# A helical minibinder against bacterial IF-1

The target was bacterial translation initiation factor IF-1: MAKEDCIEMQGTILETLPNTMFRVELENGHVVTAHISGKMRKNYIRILTGDKVTVEMTPYDLSKGRIIFRSR

The starting design was a 76-residue minibinder: NEPERDVRRLRRRVRHLRRLHRKFRAARRALIASPDDSRENHRLIRAAKSITEITPRRIRRAVRQLRRAERRAAAQ

Computed backbone of the complex, before any changes:
């Protein structure tokens, strides 16, 4: 269900925010707030400003995306 | 039969992208219809609009891939 109801977007980390949140500029120039996925958190993936990321967006909550992958 | 598997996979992909496009369009329409005039709500409307501008491009790409796969399957 969740996989079918989300779209993956490429983005770049603009800044880190409290509570493991991030401001991300998406490929279309739009800026969203996003959090890391539970899998990434469990693997202690560190995300820094300037990192390229993949963000999942869902039509059910456009206020936050979910970071599922970090490329270097 | 790889060509036939590709056709089935790409048909599912196209259906999936079309469904997402409709859902993001509906989300945008609901936000526009809301009396909420906050800066946050306007930001959400723009986010939905931006995504609905991307999904047609992804649908077109997936349809092109599907048509190529269908031609390959028909050539067997």
């Amino acid at each position: 269900m969740a996989k079918e109801d989300c779209i993956e977007m490429q983005g770049t980390i603009l800044e880190t925010l409290p509570n493991t949140m991030f401001r991300v500029e998406l490929e279309n120039g739009h800026v969203v707030t996003a959090h890391i996925s539970g899998k990434m958190r469990k693997n202690y993936i560190r995300i820094l400003t300037g990192d390229k990321v993949t963000v999942e967006m869902t039509p059910y909550d456009l206020s936050k995306g979910r970071i599922i992958f970090r490329s270097r | 039969n790889e060509p036939e598997r590709d056709v089935r996979r790409l048909r599912r992909r196209v259906r999936h992208l079309r469904r997402l496009h409709r859902k993001f369009r509906a989300a945008r329409r609901a936000l526009i219809a809301s009396p909420d005039d906050s800066r946050e709500n306007h930001r959400l409307i723009r986010a939905a609009k931006s995504i609905t501008e991307i999904t047609p491009r992804r649908i077109r790409r997936a349809v092109r891939q599907l048509r190529r796969a269908e031609r390959r399957a028909a050539a067997q």

The site on the target combined strand residues, including the nonpolar I7, M9 and M57, with loops at E4–C6, E27–N28 and T58–S63. Binder helix 1 lay against the E4 and P59 loops, while helix 2 reached from the target's L62 across its strands to E27. All structures and all predicted gains or losses in binding came from computation, and none was checked by measurement.

## Helix 1 and the P59 loop

Trial 1 made the change K23Y in helix 1, where the lysine formed a salt bridge with target D5, hydrogen-bonded to Y60 and lay against P59. The variant ranked worse than the start. Tyrosine kept only the P59 contact, suggesting that a ring could not replace the charged tip linking the target's loops.

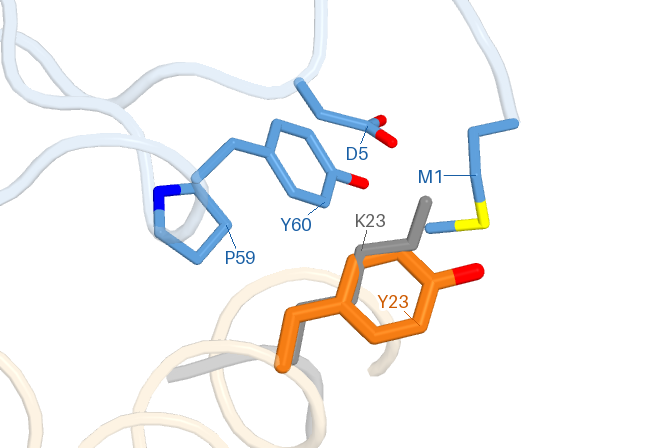
K23Y is shown with the old side chain in gray, the new one in orange, and target D5, P59 and Y60 in blue. Here and below, any dashes link polar atoms that lie close in one sampled model; the description keeps to bonds found in a majority of the models.

Trial 2 combined R5E and A27R in helix 1. Binder R5 had no lasting target contact, and A27 only grazed target P59 and L62. This pair ranked better and became the current lead. Binder E5 stayed out of contact, but R27 rested on target P59 and hydrogen-bonded to its backbone. In helix 2, R43 gained hydrogen bonds to target H30 and the V31 backbone. This trial alone could not apportion the credit.

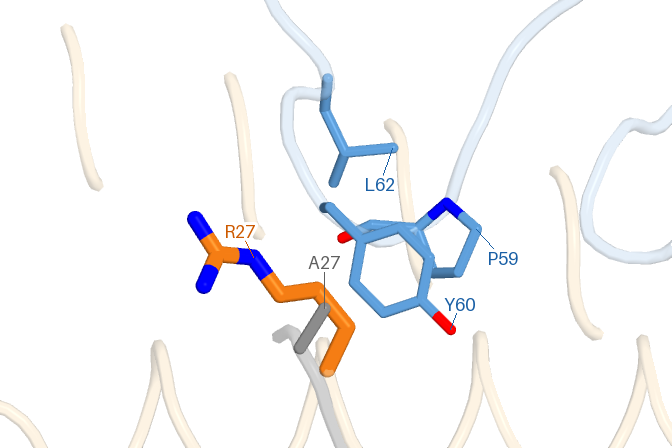
A27R is shown beside target P59, Y60 and L62.

Trial 3 applied R27A, removing the arginine that gripped target P59 while retaining binder E5. It ranked worse than the current lead. Alanine scarcely reached the loop, and binder R43 lost its hydrogen bonds. The reversal isolated a contribution from R27, probably through its reach to the loop's backbone.

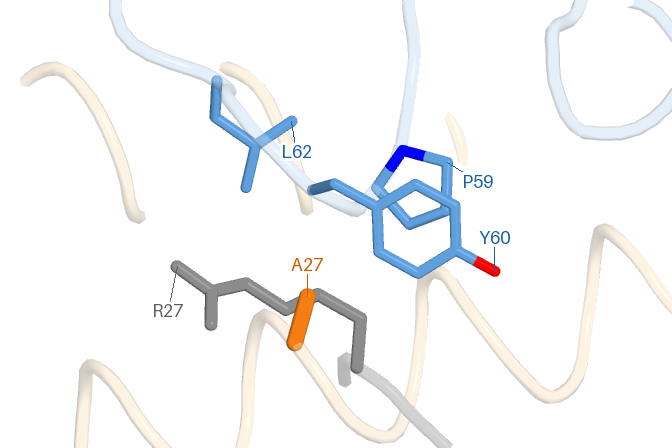
R27A appears with target P59, Y60 and L62.

## The H30 strand and the flanking loops

Trial 4 paired L44K with S50M in helix 2. The leucine had touched target L62 and S63, and the serine had hydrogen-bonded to target N28. The design ranked worse. Lysine retained only L62, while methionine spread over target M9, L26 and H30 without the N28 bond. Binder R43 and A47 lost their hold on H30, so methionine may have displaced useful neighbors, although neither change was tested alone.

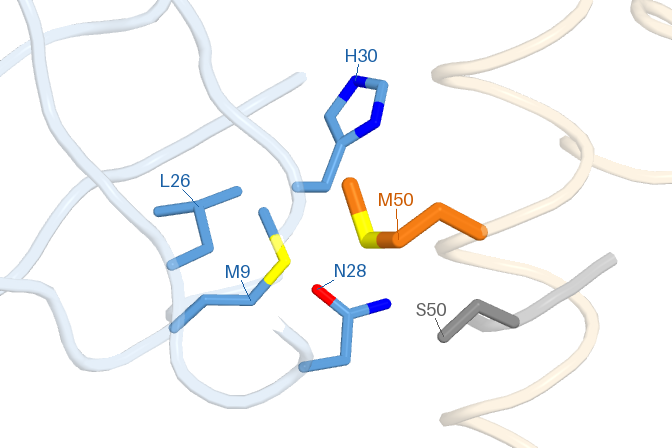
S50M is drawn among target M9, L26, N28 and H30.

In trial 5, R27Y replaced the arginine bonded to the backbone of target P59. The result ranked far worse. Tyrosine lay against target P59, Y60 and L62 but made no backbone bond, and binder R43 lost its bond to target H30. Broader packing apparently did not compensate for the polar contacts.

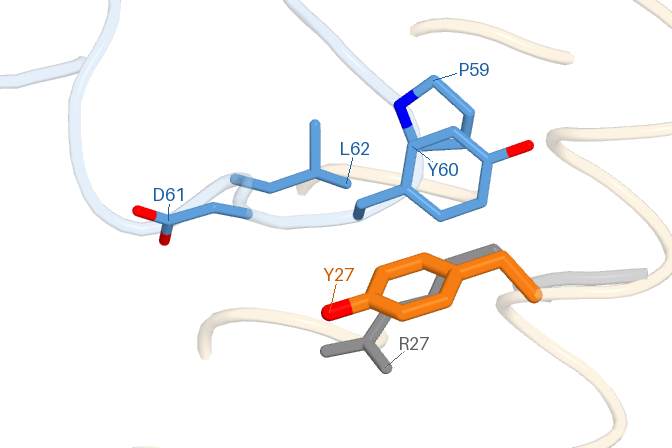
R27Y is shown at target P59, Y60, D61 and L62.

Trial 6 introduced L20K in helix 1, where leucine covered target D5, C6 and I7. It ranked worse than the current lead. Lysine hydrogen-bonded to the C6 backbone but left I7, and binder H16, K23 and R27 each lost a hydrogen bond. A charged group in this partly nonpolar spot may have shifted the helix.

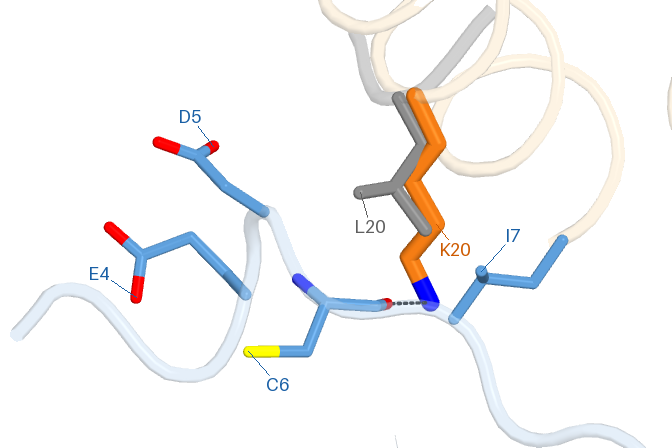
L20K appears beside target E4, D5, C6 and I7.

Trial 7 joined R27Y to R43K, replacing the arginines that bonded to the target's P59 backbone and to its H30 and V31, respectively. The combination ranked worse. Tyrosine again covered the loop, now bonding to the backbone of target L62, while lysine hardly reached H30. That new bond might explain the smaller drop than with R27Y alone, but the shorter lysine did not reproduce arginine's bridging.

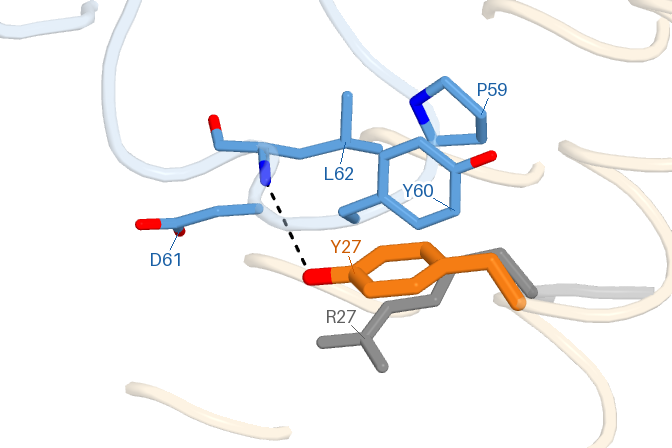
R27Y is drawn against target P59, Y60, D61 and L62.

## Helix 2 near target I7

Trial 8 made the change T55I in helix 2, at a threonine that just brushed target I7. The variant ranked better and was carried forward as the current lead. Isoleucine settled against I7. It branches like threonine but is larger and lacks the hydroxyl, which probably suited this nonpolar surface.

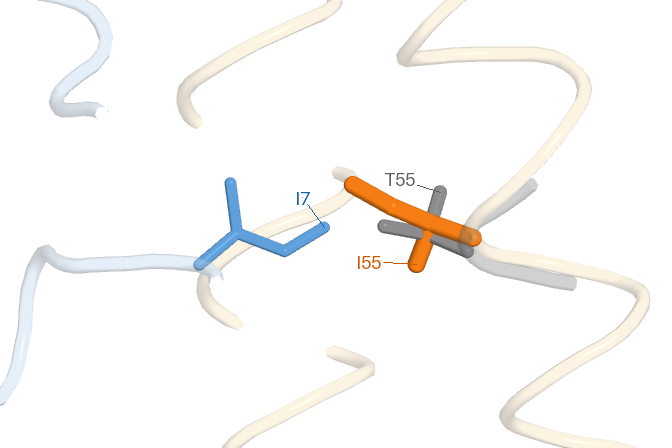
T55I is shown next to target I7.

Trial 9 tested P56A at the neighboring binder position, where proline had no persistent contact with the target. This design ranked better and took over as the current lead. Alanine made no lasting contact either, but binder R27, I51 and I54 gained packing against target L62, M9 and N28, respectively, while binder H16 lost its bond to the target's E4 backbone. Proline lacks the amide hydrogen that a helix uses, so a more regular helix 2 was a plausible cause.

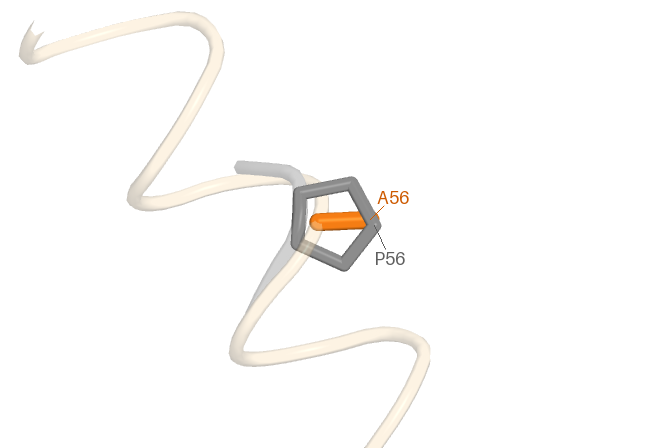
P56A is shown with no target residue near enough to draw.

## The edge at target E4

In trial 10, H16N replaced a helix 1 histidine that leaned on target E4. The ranking was about the same, and the current lead stayed. Asparagine made no steady contact, while binder R19 picked up packing against E4. The histidine contact therefore seemed either minor or replaceable.

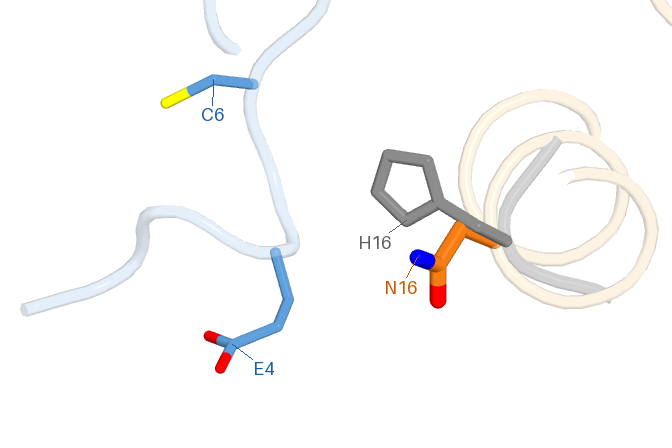
H16N appears with target E4 and C6.

## The surface between target I7 and L62

Trial 11 placed A48W in helix 2, where alanine sat at the fringe of target L62. It ranked far worse. Tryptophan reached target P59 and L62, but binder R27 lost its L62 contact and R43 its hydrogen bonds. The bulky ring probably crowded a space where the proteins needed to approach closely.

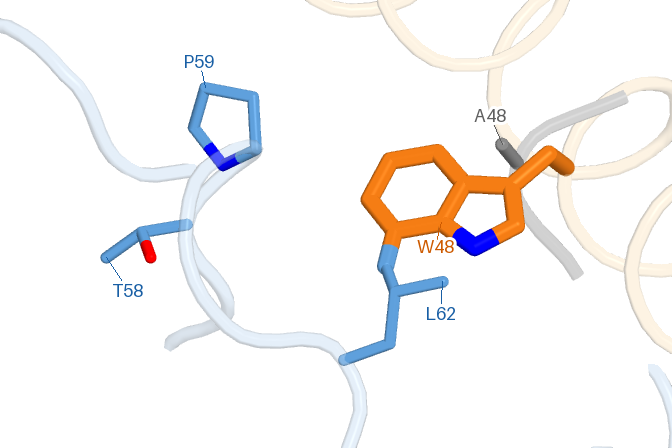
A48W is drawn beside target T58, P59 and L62.

Trial 12 combined F24R and R43Q. On helix 1, F24 had nestled among target I7, T58, P59 and L62, while binder R43 had bonded to target H30 and V31. The variant ranked far worse. No reliable bound arrangement was predicted, so its contacts could not be read. Burying a charge at the phenylalanine's site was a possible cause, inseparable here from the loss of R43.

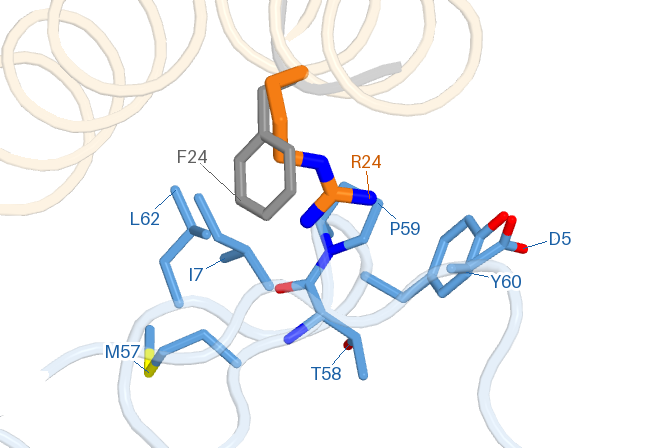
F24R is overlaid on the earlier design's pose, among target residues including I7, T58, P59 and L62.

Trial 13 changed that phenylalanine alone, with F24V removing the ring that spanned target I7 and the P59 loop. The design ranked worse. Valine touched only P59, and binder R27 lost its backbone bond. Nonpolar character seemed insufficient without the size to fill the space.

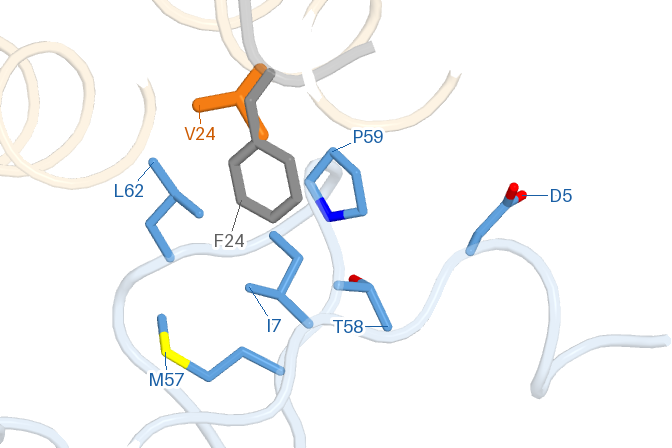
F24V is shown among target I7, M57, T58, P59 and L62.

Trial 14 brought together F24Y, at the same ring between target I7 and P59, and L44Q, at a leucine touching target L62. Together they ranked far worse. Tyrosine kept most of the packing and bonded to the target's T58 backbone, and glutamine still met L62, but binder R43 lost its hydrogen bonds. Stripping water from either new polar group may have cost more than the added bond returned.

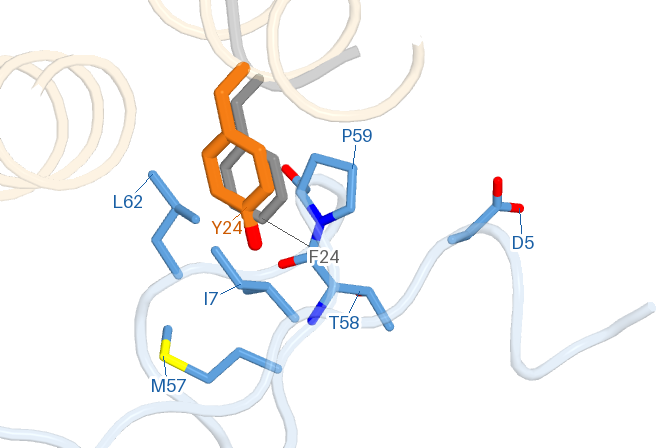
F24Y appears with target I7, M57, T58, P59 and L62.

## The E27 and P59 loops

Trial 15 coupled R27A with R58Y. Binder R27 had held the target's P59 loop, while R58, on helix 2, had touched target I7, bonded to the E8 backbone and formed a salt bridge with E27. This pair ranked worse. Alanine merely touched P59. Tyrosine kept I7 and hydrogen-bonded to target E27, but gave up the charge pairing and the E8 bond. Since R27A had already hurt by itself, the share due to R58Y remained uncertain.

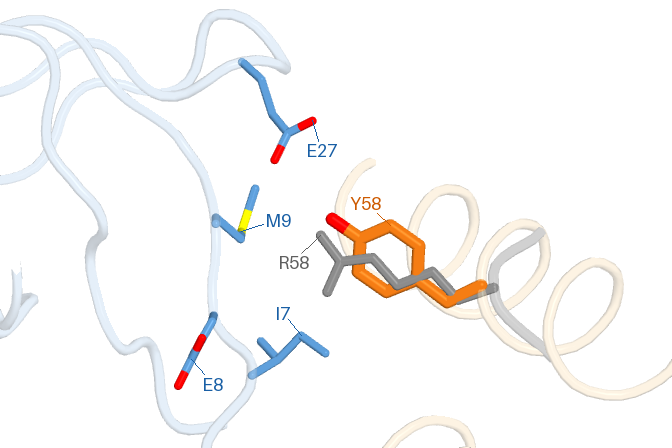
R58Y is drawn with target I7, E8, M9 and E27.

Trial 16 made the changes R27F and I54H, replacing the arginine bonded to target P59 and a helix 2 isoleucine resting on target N28. The result ranked far worse. Phenylalanine covered target P59, Y60 and L62 without a hydrogen bond, histidine met target M9, and binder R58 lost its salt bridge. The pattern echoed R27Y, although histidine could also have contributed.

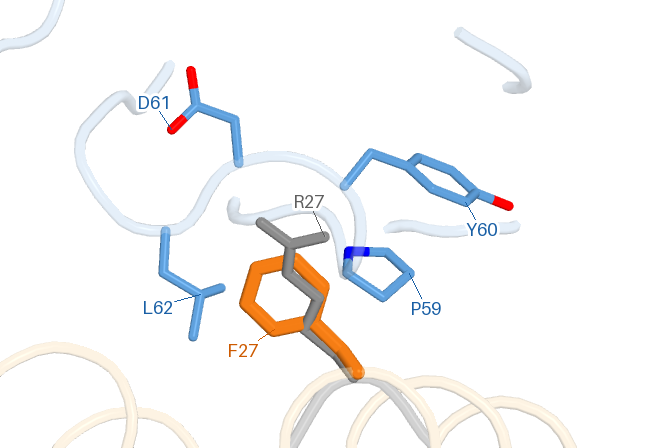
R27F is shown against target P59, Y60, D61 and L62.

## Helix 1 over target D5, C6 and I7

Trial 17 introduced L20F at the leucine lying across target D5, C6 and I7. It ranked far worse than the current lead. Phenylalanine kept those contacts and added target E4, but binder K23 lost packing against D5, and binder I51 came away from target I7 and M9. The larger ring may have propped the interface open.

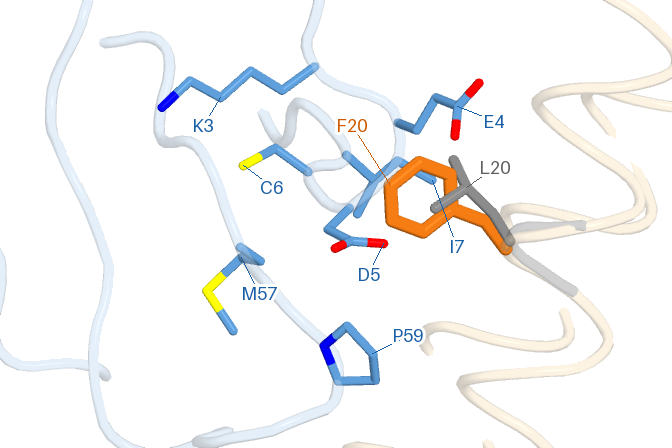
L20F appears among target residues including E4, D5, C6 and I7.

In trial 18, L20I exchanged the same leucine over target D5, C6 and I7 for its isomer. The two designs ranked about level, so leucine was retained. Isoleucine touched only D5, and binder R19 gained packing against target E4. Alongside the lysine and phenylalanine results, this suggested that moderate size and nonpolar character mattered more than the exact contacts.

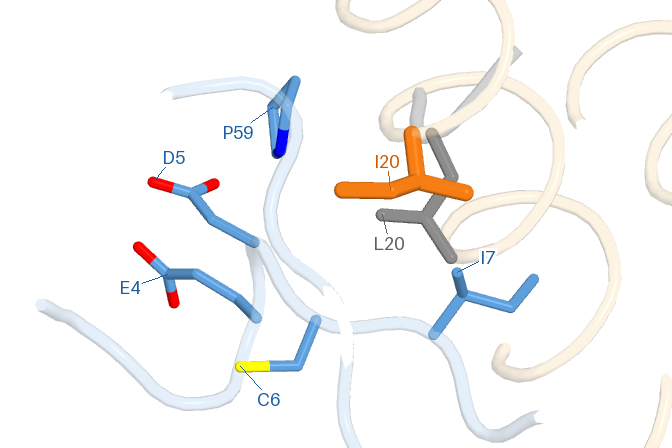
L20I is drawn beside target E4, D5, C6, I7 and P59.

## The whole interface

The best design came from trial 9 and carried R5E, A27R, T55I and P56A: NEPEEDVRRLRRRVRHLRRLHRKFRARRRALIASPDDSRENHRLIRAAKSITEIIARRIRRAVRQLRRAERRAAAQ

It ranked far better than the start, and its interface was predicted with confidence.

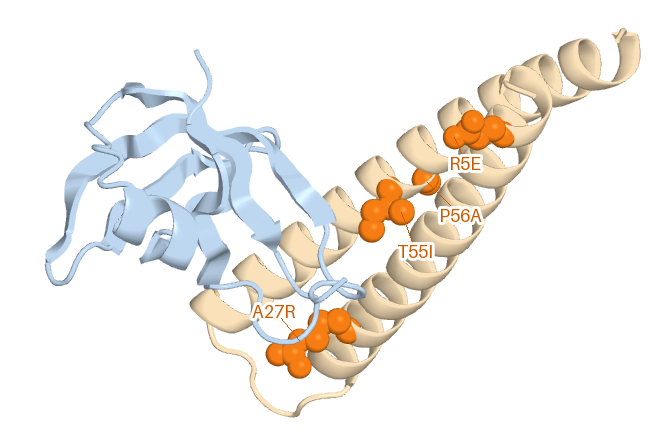
The final complex is shown with the target in pale blue, the binder in pale orange and the changed side chains as orange spheres.

The predictions favored a closely fitted nonpolar center over target I7, M9 and L62. On the binder, that meant a medium aliphatic residue at position 20, phenylalanine at 24 and isoleucine at 55, supported by L44 and I51. Around it, they favored long, positively charged side chains: binder K23 for target D5 and Y60, and binder R27 for the target's P59 backbone. Binder R43, S50 and R58 supplied polar links to target H30, N28 and E27, respectively, though each was changed only in combination.

Alanine was favored over proline at binder position 56, while position 16 tolerated asparagine. The predictions argued against large rings at binder positions 20 and 48, a charge at 20, a small side chain at 24, and aromatic replacements at 23 or 27. Extra contact at one position was a poor trade when it disturbed the fit elsewhere.